The target was a DUF6398 domain-containing protein from a Phycisphaerae bacterium. The site was largely helical and drew on three stretches of its chain: one rich in basic side chains, a short middle segment, and the mostly hydrophobic C-terminal end.

Target sequence: MAAQPQIDERSCRESLERFFGDHPDTATQRRALKALRLLAACETPLRGKPEGWAAGIIYSLANQDRRACGVPGLLNSEVEALFGVSIGTIRKRAAQIERLLAV

The binder was a nanobody of 122 residues, numbered here sequentially along the chain rather than by an antibody convention.

Starting sequence: QVQLQESGGGSVQAGGSLTLSCAASGYDSLIRIYGWFRQAPGKENEGVAAIDIVFLRTTYADSVKGRFTISRDNAKDTVYLRMNSLKPEDTAIYYCASASGGGLNPEKYKYWGQGTQVTVSS

Folding the sequences together gives this model.
């Protein structure tokens, strides 16, 4: 039996909730949590640190909004420090998320 | 399960404007897209506009581009259709629907509201 969780949803949710606790934005948080639920339902295994996936979600929403109003203006180094993953990983996760959640 | 309730329909003269609302309640973790559809008497159900609920990307039927705007307020779980420059051919019952995908193809939509009438007089 090789059915694994597609993502560590609980850990990723905790990471998102910590971020939005410090950077309140209810509308963006609801979108982020919905994105997480959709990723958790994907059949493809989503390996790697859950903090990288959380940062990827936030980064992908900021990219798609093009307004930065859903995510505060943070330096890349600040994002890396908040989530404990490199900006390269975060960008890779964001690109994967955008492909997996394309409609 | 998701329940959808439309509101905001009515009668207007050609050139007028209306905004339709669709309140969503309930839960389905796989719903990703909301759409507005319309059916005029004697015509097939046609897609009008759709919005992705994560990225808020939109799609429009050619017949409404530039006149209609779909939007979503994730804080309120509400989808809107702002309709400007209305024409008599926009007269129809308008339905809100939701799905895991499918753009403007009504056959792909899982949950449907009861509809709201829009009548545009010349």
């Amino acid at each position: 039996m090789a059915a694994q969780p597609q993502i560590d949803e609980r850990s990723c949710r905790e990471s998102l909730e910590r971020f939005f606790g410090d950077h309140p934005d209810t509308a963006t948080q609801r979108r982020a949590l919905k994105a997480l639920r959709l990723l958790a339902a994907c059949e493809t295994p989503l390996r790697g640190k859950p903090e990288g996936w959380a940062a990827g979600i936030i980064y992908s929403l900021a990219n798609q909004d093009r307004r930065a109003c859903g995510v505060p203006g943070l330096l890349n180094s600040e994002v890396e420090a908040l989530f404990g993953v490199s900006i390269g990983t975060i960008r890779k996760r964001a690109a994967q998320i955008e492909r997996l959640l394309a409609v | 399960q998701v329940q959808l309730q439309e509101s905001g329909g009515g009668s207007v003269q050609a050139g007028g404007s209306l905004t339709l609302s669709c309140a969503a309640s309930g839960y389905d973790s796989l719903i990703r897209i909301y759409g507005w559809f319309r059916q005029a008497p004697g015509k097939e159900n046609e897609g009008v506009a759709a919005i992705d609920i994560v990225f808020l990307r939109t799609t429009y039927a050619d017949s409404v581009k530039g006149r209609f705007t779909i939007s979503r307020d994730n804080a309120k779980d509400t989808v809107y259709l702002r309709m400007n420059s209305l024409k008599p051919e926009d007269t129809a019952i308008y339905y809100c629907a939701s799905a895991s995908g499918g753009g403007l193809n009504p056959e792909k939509y899982k949950y449907w509201g009861q509809g709201t009438q829009v009548t545009v007089s010349s």

All structures and binding outcomes described here were computed, not measured. In the starting model, the nanobody's CDR1 loop lay against target Lys34, Arg37, Leu38 and the C-terminus, while CDR2 reached from target Arg31 across to Leu61, Gln64 and Glu98. Each candidate was made from the best design so far, called the reference, and compared with it.

The first candidate carried I33F in CDR1, where the isoleucine had no steady contact with the target. With this change, interaction with the target was predicted to be favoured. Phe33 packed against the target's terminal Val103, while binder Arg32 and Asp52 let go of that residue. The longer aromatic side chain probably reached a hydrophobic surface that isoleucine could not. The candidate became the reference.

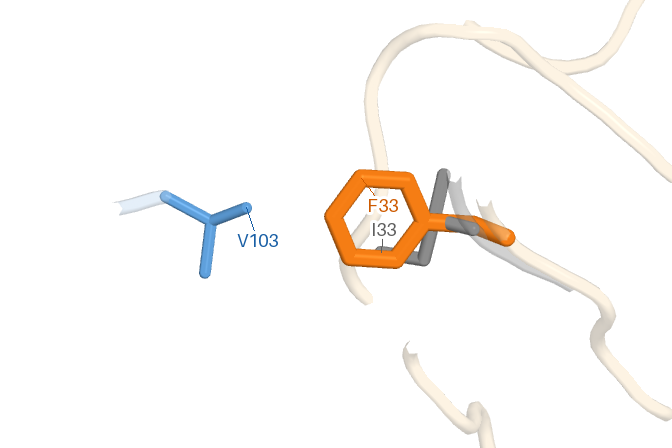
I33F beside target Val103, with the old side chain in gray, the new one in orange and target residues in blue. Each close-up shows one of several predicted models, with close polar atoms joined by dashes; the text follows the consensus of the predictions, so the two can differ.

Next came S29D, R57K and G103L, one in each CDR. Ser29 had packed against target Arg37 and made a backbone hydrogen bond with Lys34, Arg57 had hydrogen-bonded to target Gln64, and Gly103 had no lasting contact. Relative to the reference, this candidate was predicted to bind better. Asp29 kept the serine's contacts and added a salt bridge to Arg37, Lys57 still bonded to Gln64, and Leu103 found no steady partner. The charge pair was the likeliest benefit, although it was not tested alone. All three changes were carried forward.

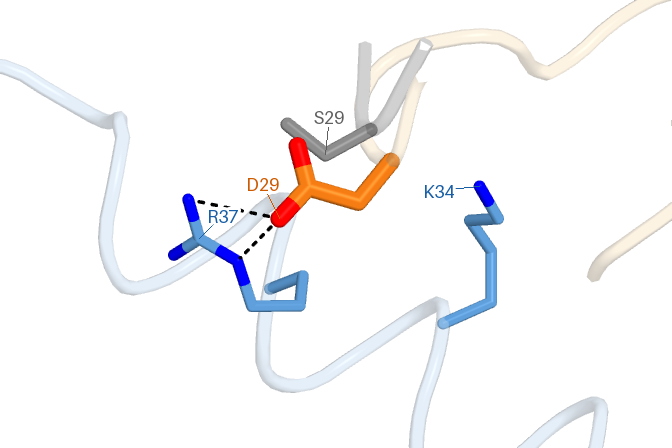
S29D with target Lys34 and Arg37.

L30A, F33L and L56I were then combined. Leu30 had only grazed target Lys34, Leu38 and Ala41, whereas Phe33 rested on Val103 and Leu56 on Arg31. In predicted binding, the candidate underperformed the reference. Ile56 still met Arg31 and Ala30 remained peripheral, but Leu33 had no steady hold on the target. This fitted the idea that position 33 needed the reach of a ring, though the other changes may have contributed. None was kept.

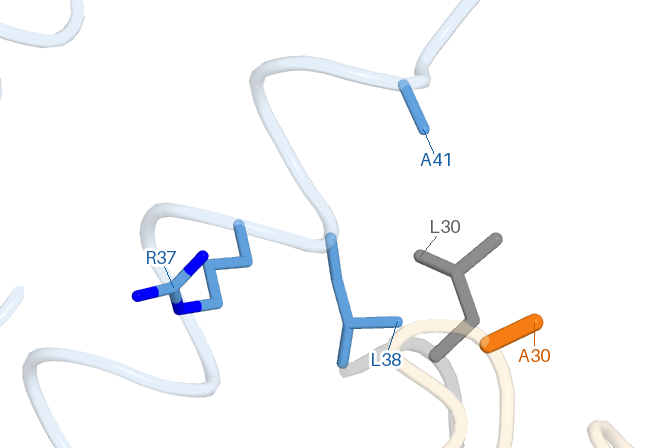
L30A with target Arg37, Leu38 and Ala41.

The following candidate paired R32Y in CDR1 with D52N in CDR2. Arg32 had packed against target Leu38 and Leu101 and hydrogen-bonded to the Leu101 backbone, while Asp52 had no stable contact in the reference. When assessed, the candidate was modelled as binding more strongly than the reference.

Tyr32 preserved the arginine's contacts, offering a ring to the leucines and a hydroxyl to the backbone. Asn52 added another hydrogen bond to the Leu101 backbone, plausibly because an amide can donate to a carbonyl and a carboxylate cannot. Binder Leu30 also settled against target Arg37, Leu38 and Ala41, although two framework contacts with target Arg30 were lost. The pair shared the credit and entered the reference together.

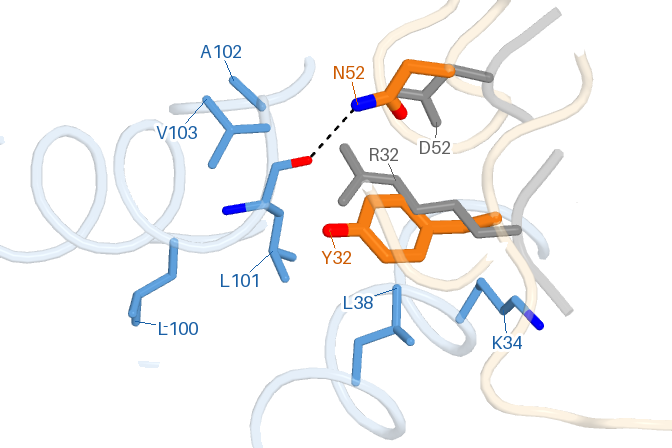
R32Y and D52N among target Lys34, Leu38, Leu100, Leu101, Ala102 and Val103.

G102R altered a CDR3 glycine that formed a backbone-to-backbone hydrogen bond with target Val103. The change was expected to weaken the complex. Arg102 packed against Val103 and bonded to its backbone, but binder Leu30 lost its packing on target Arg37, Leu38 and Ala41. Accommodating a long side chain may have shifted the nanobody enough to loosen CDR1, so the glycine stayed.

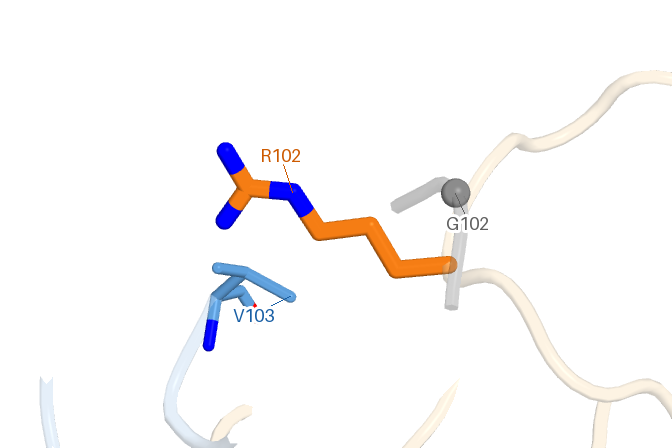
G102R beside target Val103.

I31W and Y32I changed neighbours in CDR1. Ile31 had made a backbone hydrogen bond with target Lys34, and Tyr32 had engaged Leu38 and Leu101. Interaction was predicted to be strongly disfavoured, and the candidate was set aside. Trp31 merely brushed Lys34, while Ile32 retained Leu38 but lost both the packing and the hydrogen bond at Leu101. Isoleucine lacks tyrosine's length and hydroxyl, and the bulky tryptophan may also have displaced the loop.

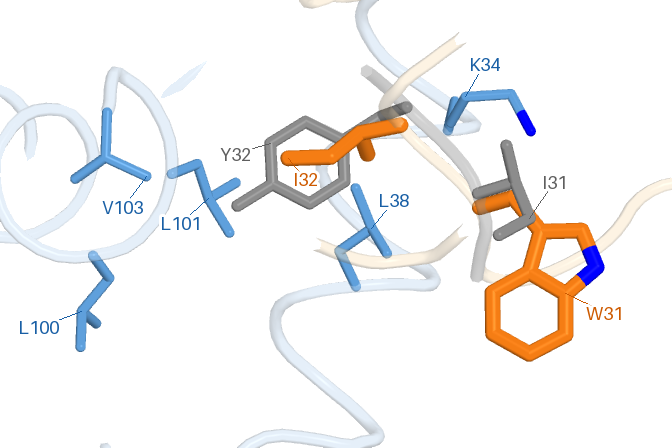
Y32I and I31W with target Lys34, Leu38, Leu100, Leu101 and Val103.

Another candidate carried L30I and I31V, replacing the leucine that lay on target Arg37, Leu38 and Ala41 and the isoleucine whose backbone bonded to Lys34. Compared with the reference, it was predicted to bind worse. Val31 kept the backbone bond, but Ile30 made only glancing contacts. Branching closer to the main chain may have suited this surface less well, and valine may have given the loop less support. Both changes were discarded.

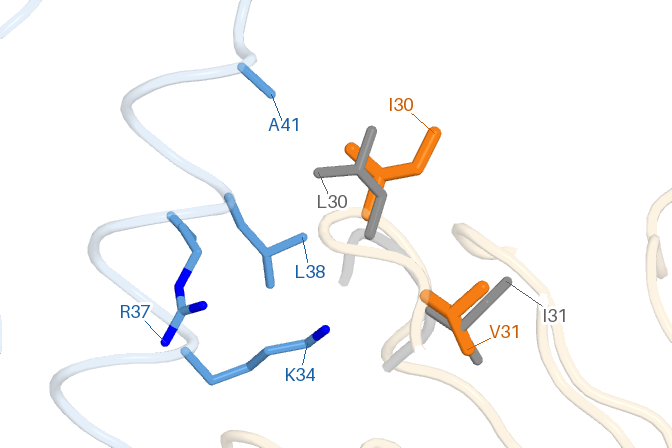
L30I and I31V with target Lys34, Arg37, Leu38 and Ala41.

D28E, Y32F and L56T were tried together. Asp28 had scarcely met target Lys34, Tyr32 had bridged Leu38 and Leu101, and Leu56 had lain against Arg31. The candidate's predicted binding fell far short of the reference, which was retained. Glu28 gained a backbone hydrogen bond with Lys34, but Phe32 held only Leu38, and Thr56 hardly reached Arg31. The missing hydroxyl at position 32 and the shorter side chain at 56 were both plausible causes.

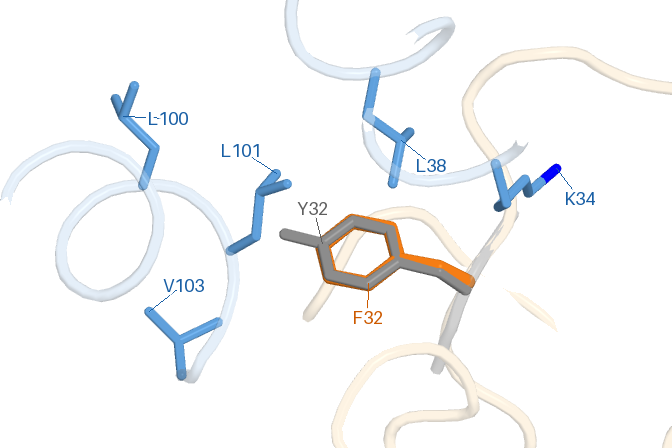
Y32F with target Lys34, Leu38, Leu100, Leu101 and Val103.

The combination of L30N, F33Y and L56D added polarity at three hydrophobic contacts: Leu30 on target Arg37, Leu38 and Ala41, Phe33 on Ala102 and Val103, and Leu56 on Arg31. This candidate was computed to bind much less strongly than the reference. Tyr33 hydrogen-bonded to the Val103 backbone and Asp56 formed a salt bridge with Arg31, but Asn30 only skimmed Leu38, and packing was lost elsewhere too. The new polar bonds apparently did not repay the lost nonpolar contact, and nothing was kept.

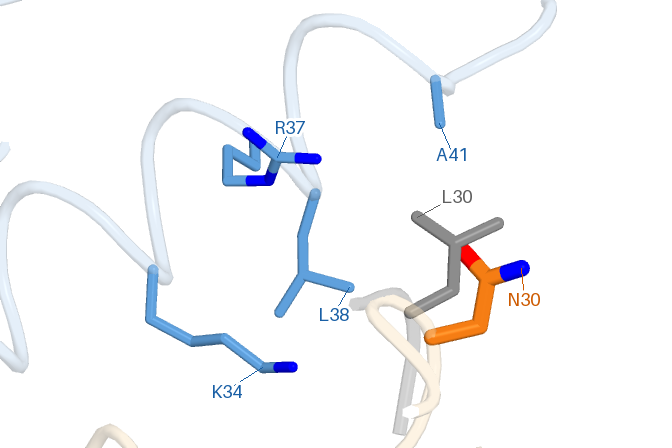
L30N with target Lys34, Arg37, Leu38 and Ala41.

N52W replaced the asparagine that hydrogen-bonded to the backbone of target Leu101. It was expected to weaken the complex greatly. No reliable bound arrangement emerged, so its contacts could not be read. The indole was probably too large for the space beside the target's C-terminus, and Asn52 remained.

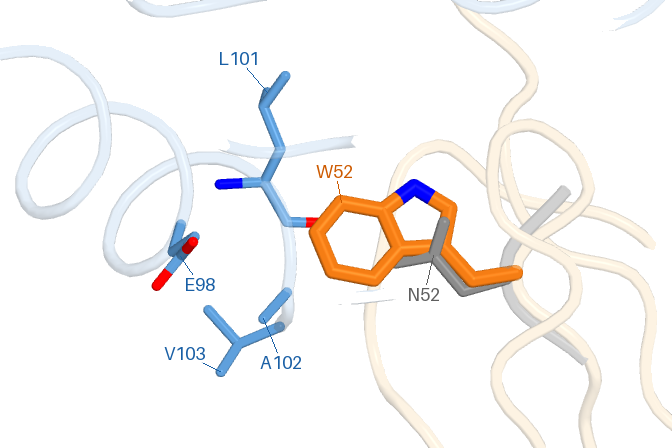
N52W, laid onto the reference's pose, with target Glu98, Leu101, Ala102 and Val103.

I53Q, F55I and L56G all fell in CDR2. Ile53 had made slight contact with target Arg31, and Leu56 had packed on it. Phe55 had nestled among target Ser60, Leu61, Gln64, Ile97, Glu98, Leu101 and Ala102. With these changes, interaction was predicted to be heavily disfavoured. Ile55 retained only Ala102, while Gln53 and Gly56 lay at the fringe of the interface. Emptying the pocket that the phenyl ring had filled was the most likely cause, though it was not isolated. The reference stood.

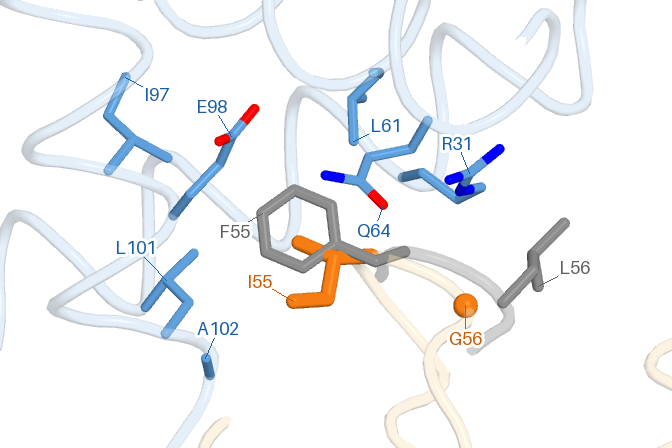
F55I and L56G with target Arg31, Leu61, Gln64, Ile97, Glu98, Leu101 and Ala102.

Y32E, made alone, replaced the tyrosine that packed on target Leu38 and Leu101 and bonded to the latter's backbone. Relative to the reference, it was predicted to bind far worse and was dropped. Glu32 still touched both leucines, but the hydrogen bond vanished, as did the packing of binder Leu30. A carboxylate is poorly suited to leucines and a backbone carbonyl. Like isoleucine and phenylalanine, it lacked the donor that arginine and tyrosine had supplied.

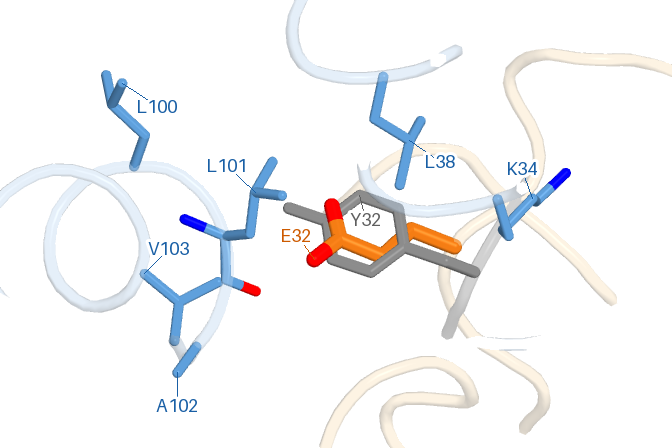
Y32E with target Lys34, Leu38, Leu100, Leu101, Ala102 and Val103.

D29E, K57R and P106A came next. Asp29 had bonded to target Lys34 through its backbone and paired with Arg37, Lys57 by now only grazed Gln64, and Pro106 in CDR3 had no steady contact. Predicted binding roughly paralleled that of the reference. Glu29 reproduced the aspartate's contacts, suggesting that either acid could serve. Arg57 bonded to the Gln64 backbone and paired with target Glu98, but approached the like charge of target Arg66, which may have offset the gain. Ala106 stayed out of contact, and the reference was unchanged.

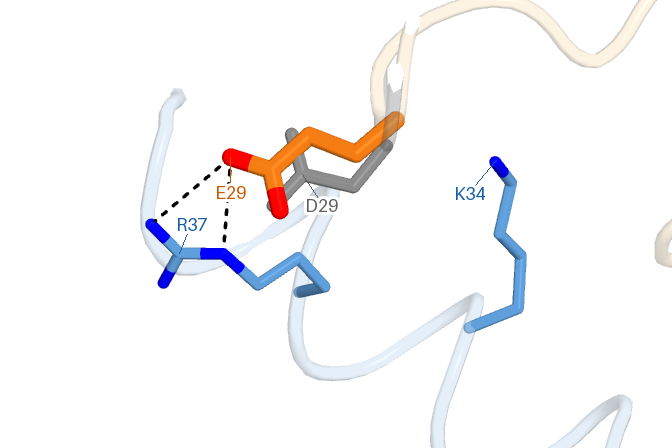
D29E with target Lys34 and Arg37.

A further candidate combined D28Y, V54N and G101I. Asp28 and Gly101 had lightly touched target Lys34 and Val103, respectively, while Val54 had packed on Lys34 and made a backbone hydrogen bond with Arg31. It was predicted to bind much less strongly than the reference and was not kept. The model gave no dependable pose, so contacts could not explain the result. Polarity at position 54 or added bulk at 28 or 101 could have been responsible.

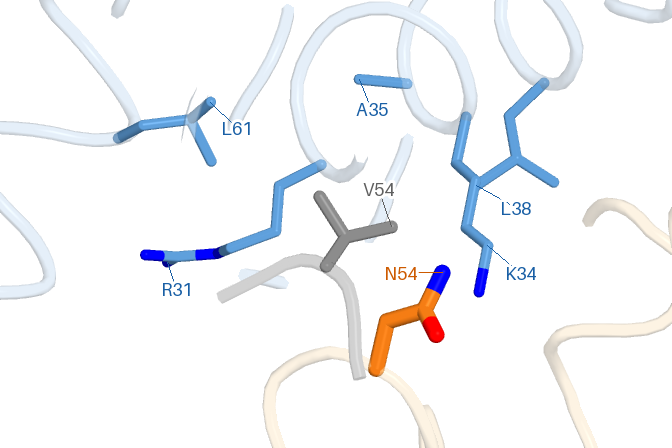
V54N with target Arg31, Lys34, Ala35, Leu38 and Leu61.

I31N changed a residue whose link to target Lys34 ran through its backbone. It was expected to weaken the complex. Asn31 kept that bond, yet binder Leu30, Phe33 and Phe55 lost their packing on target Arg37, Ala102 and Glu98, respectively. Since the candidates with tryptophan and valine here had also fared worse, isoleucine may have helped shape the loop. It was retained.

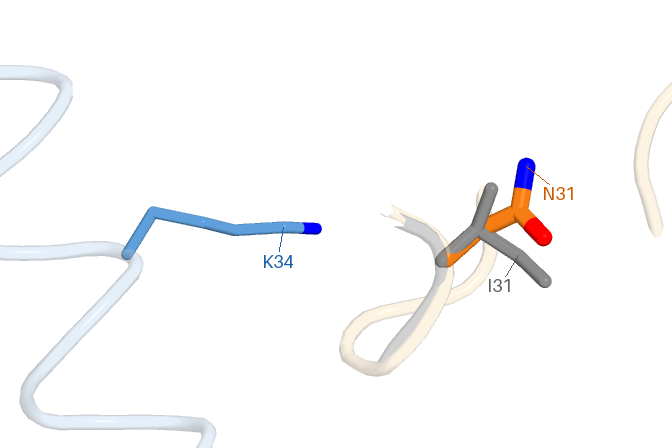
I31N beside target Lys34.

G102D and L103F changed CDR3, where Gly102 had shared a backbone hydrogen bond with target Val103 and Leu103 had brushed Ala102 and Val103. Interaction was predicted to be disfavoured. Neither new residue held a steady contact, and CDR1 lost packing on target Arg37 and Leu38. As with G102R, a side chain at position 102 may have disturbed the close approach of the backbones, although L103F could have contributed. Neither change was adopted.

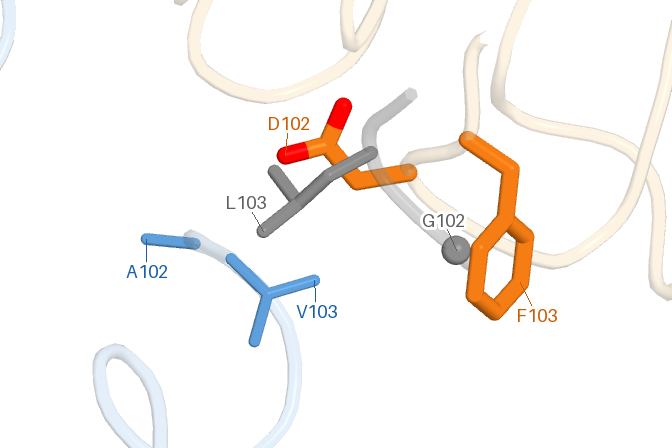
L103F and G102D with target Ala102 and Val103.

The best design overall was therefore the fourth candidate, carrying S29D, R32Y, I33F, D52N, R57K and G103L. It was predicted to bind far better than the starting nanobody, and its interface was modelled with confidence.

Final sequence: QVQLQESGGGSVQAGGSLTLSCAASGYDDLIYFYGWFRQAPGKENEGVAAINIVFLKTTYADSVKGRFTISRDNAKDTVYLRMNSLKPEDTAIYYCASASGGLLNPEKYKYWGQGTQVTVSS

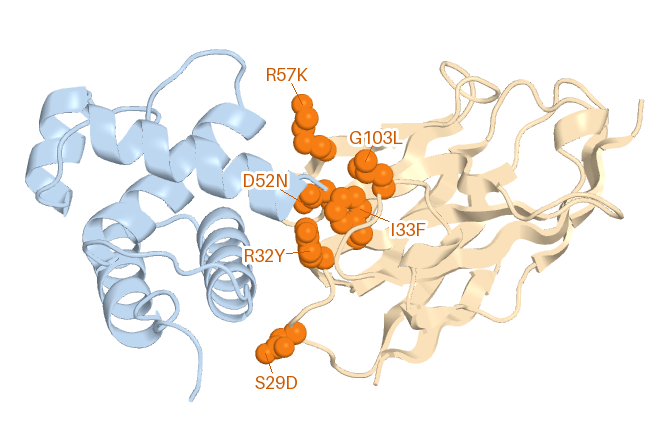
The final complex, with the target in pale blue, the binder in pale orange and side chains that differ from the start as orange spheres.

For this target, the predictions favoured hydrophobic packing secured by hydrogen bonds to its C-terminal backbone. In CDR1, they favoured an acid at position 29 facing target Arg37, leucine at 30, isoleucine at 31, and phenylalanine at 33 against target Ala102 and Val103. Position 32 did best with tyrosine, which could both pack on the target's leucines and donate a hydrogen bond to Leu101. In CDR2, the preferred set was a small amide at 52, valine at 54, phenylalanine in the pocket at 55, and leucine at 56 against target Arg31. In CDR3, glycine was favoured at 102.

The predictions argued against great bulk at binder position 52, an acid or a side chain without a donor at 32, a polar replacement at 31, and added side chains at 102. With less certainty, because those changes came in groups, they also argued against shrinking Phe55 or trading the packing of Leu30 and Leu56 for polar contacts.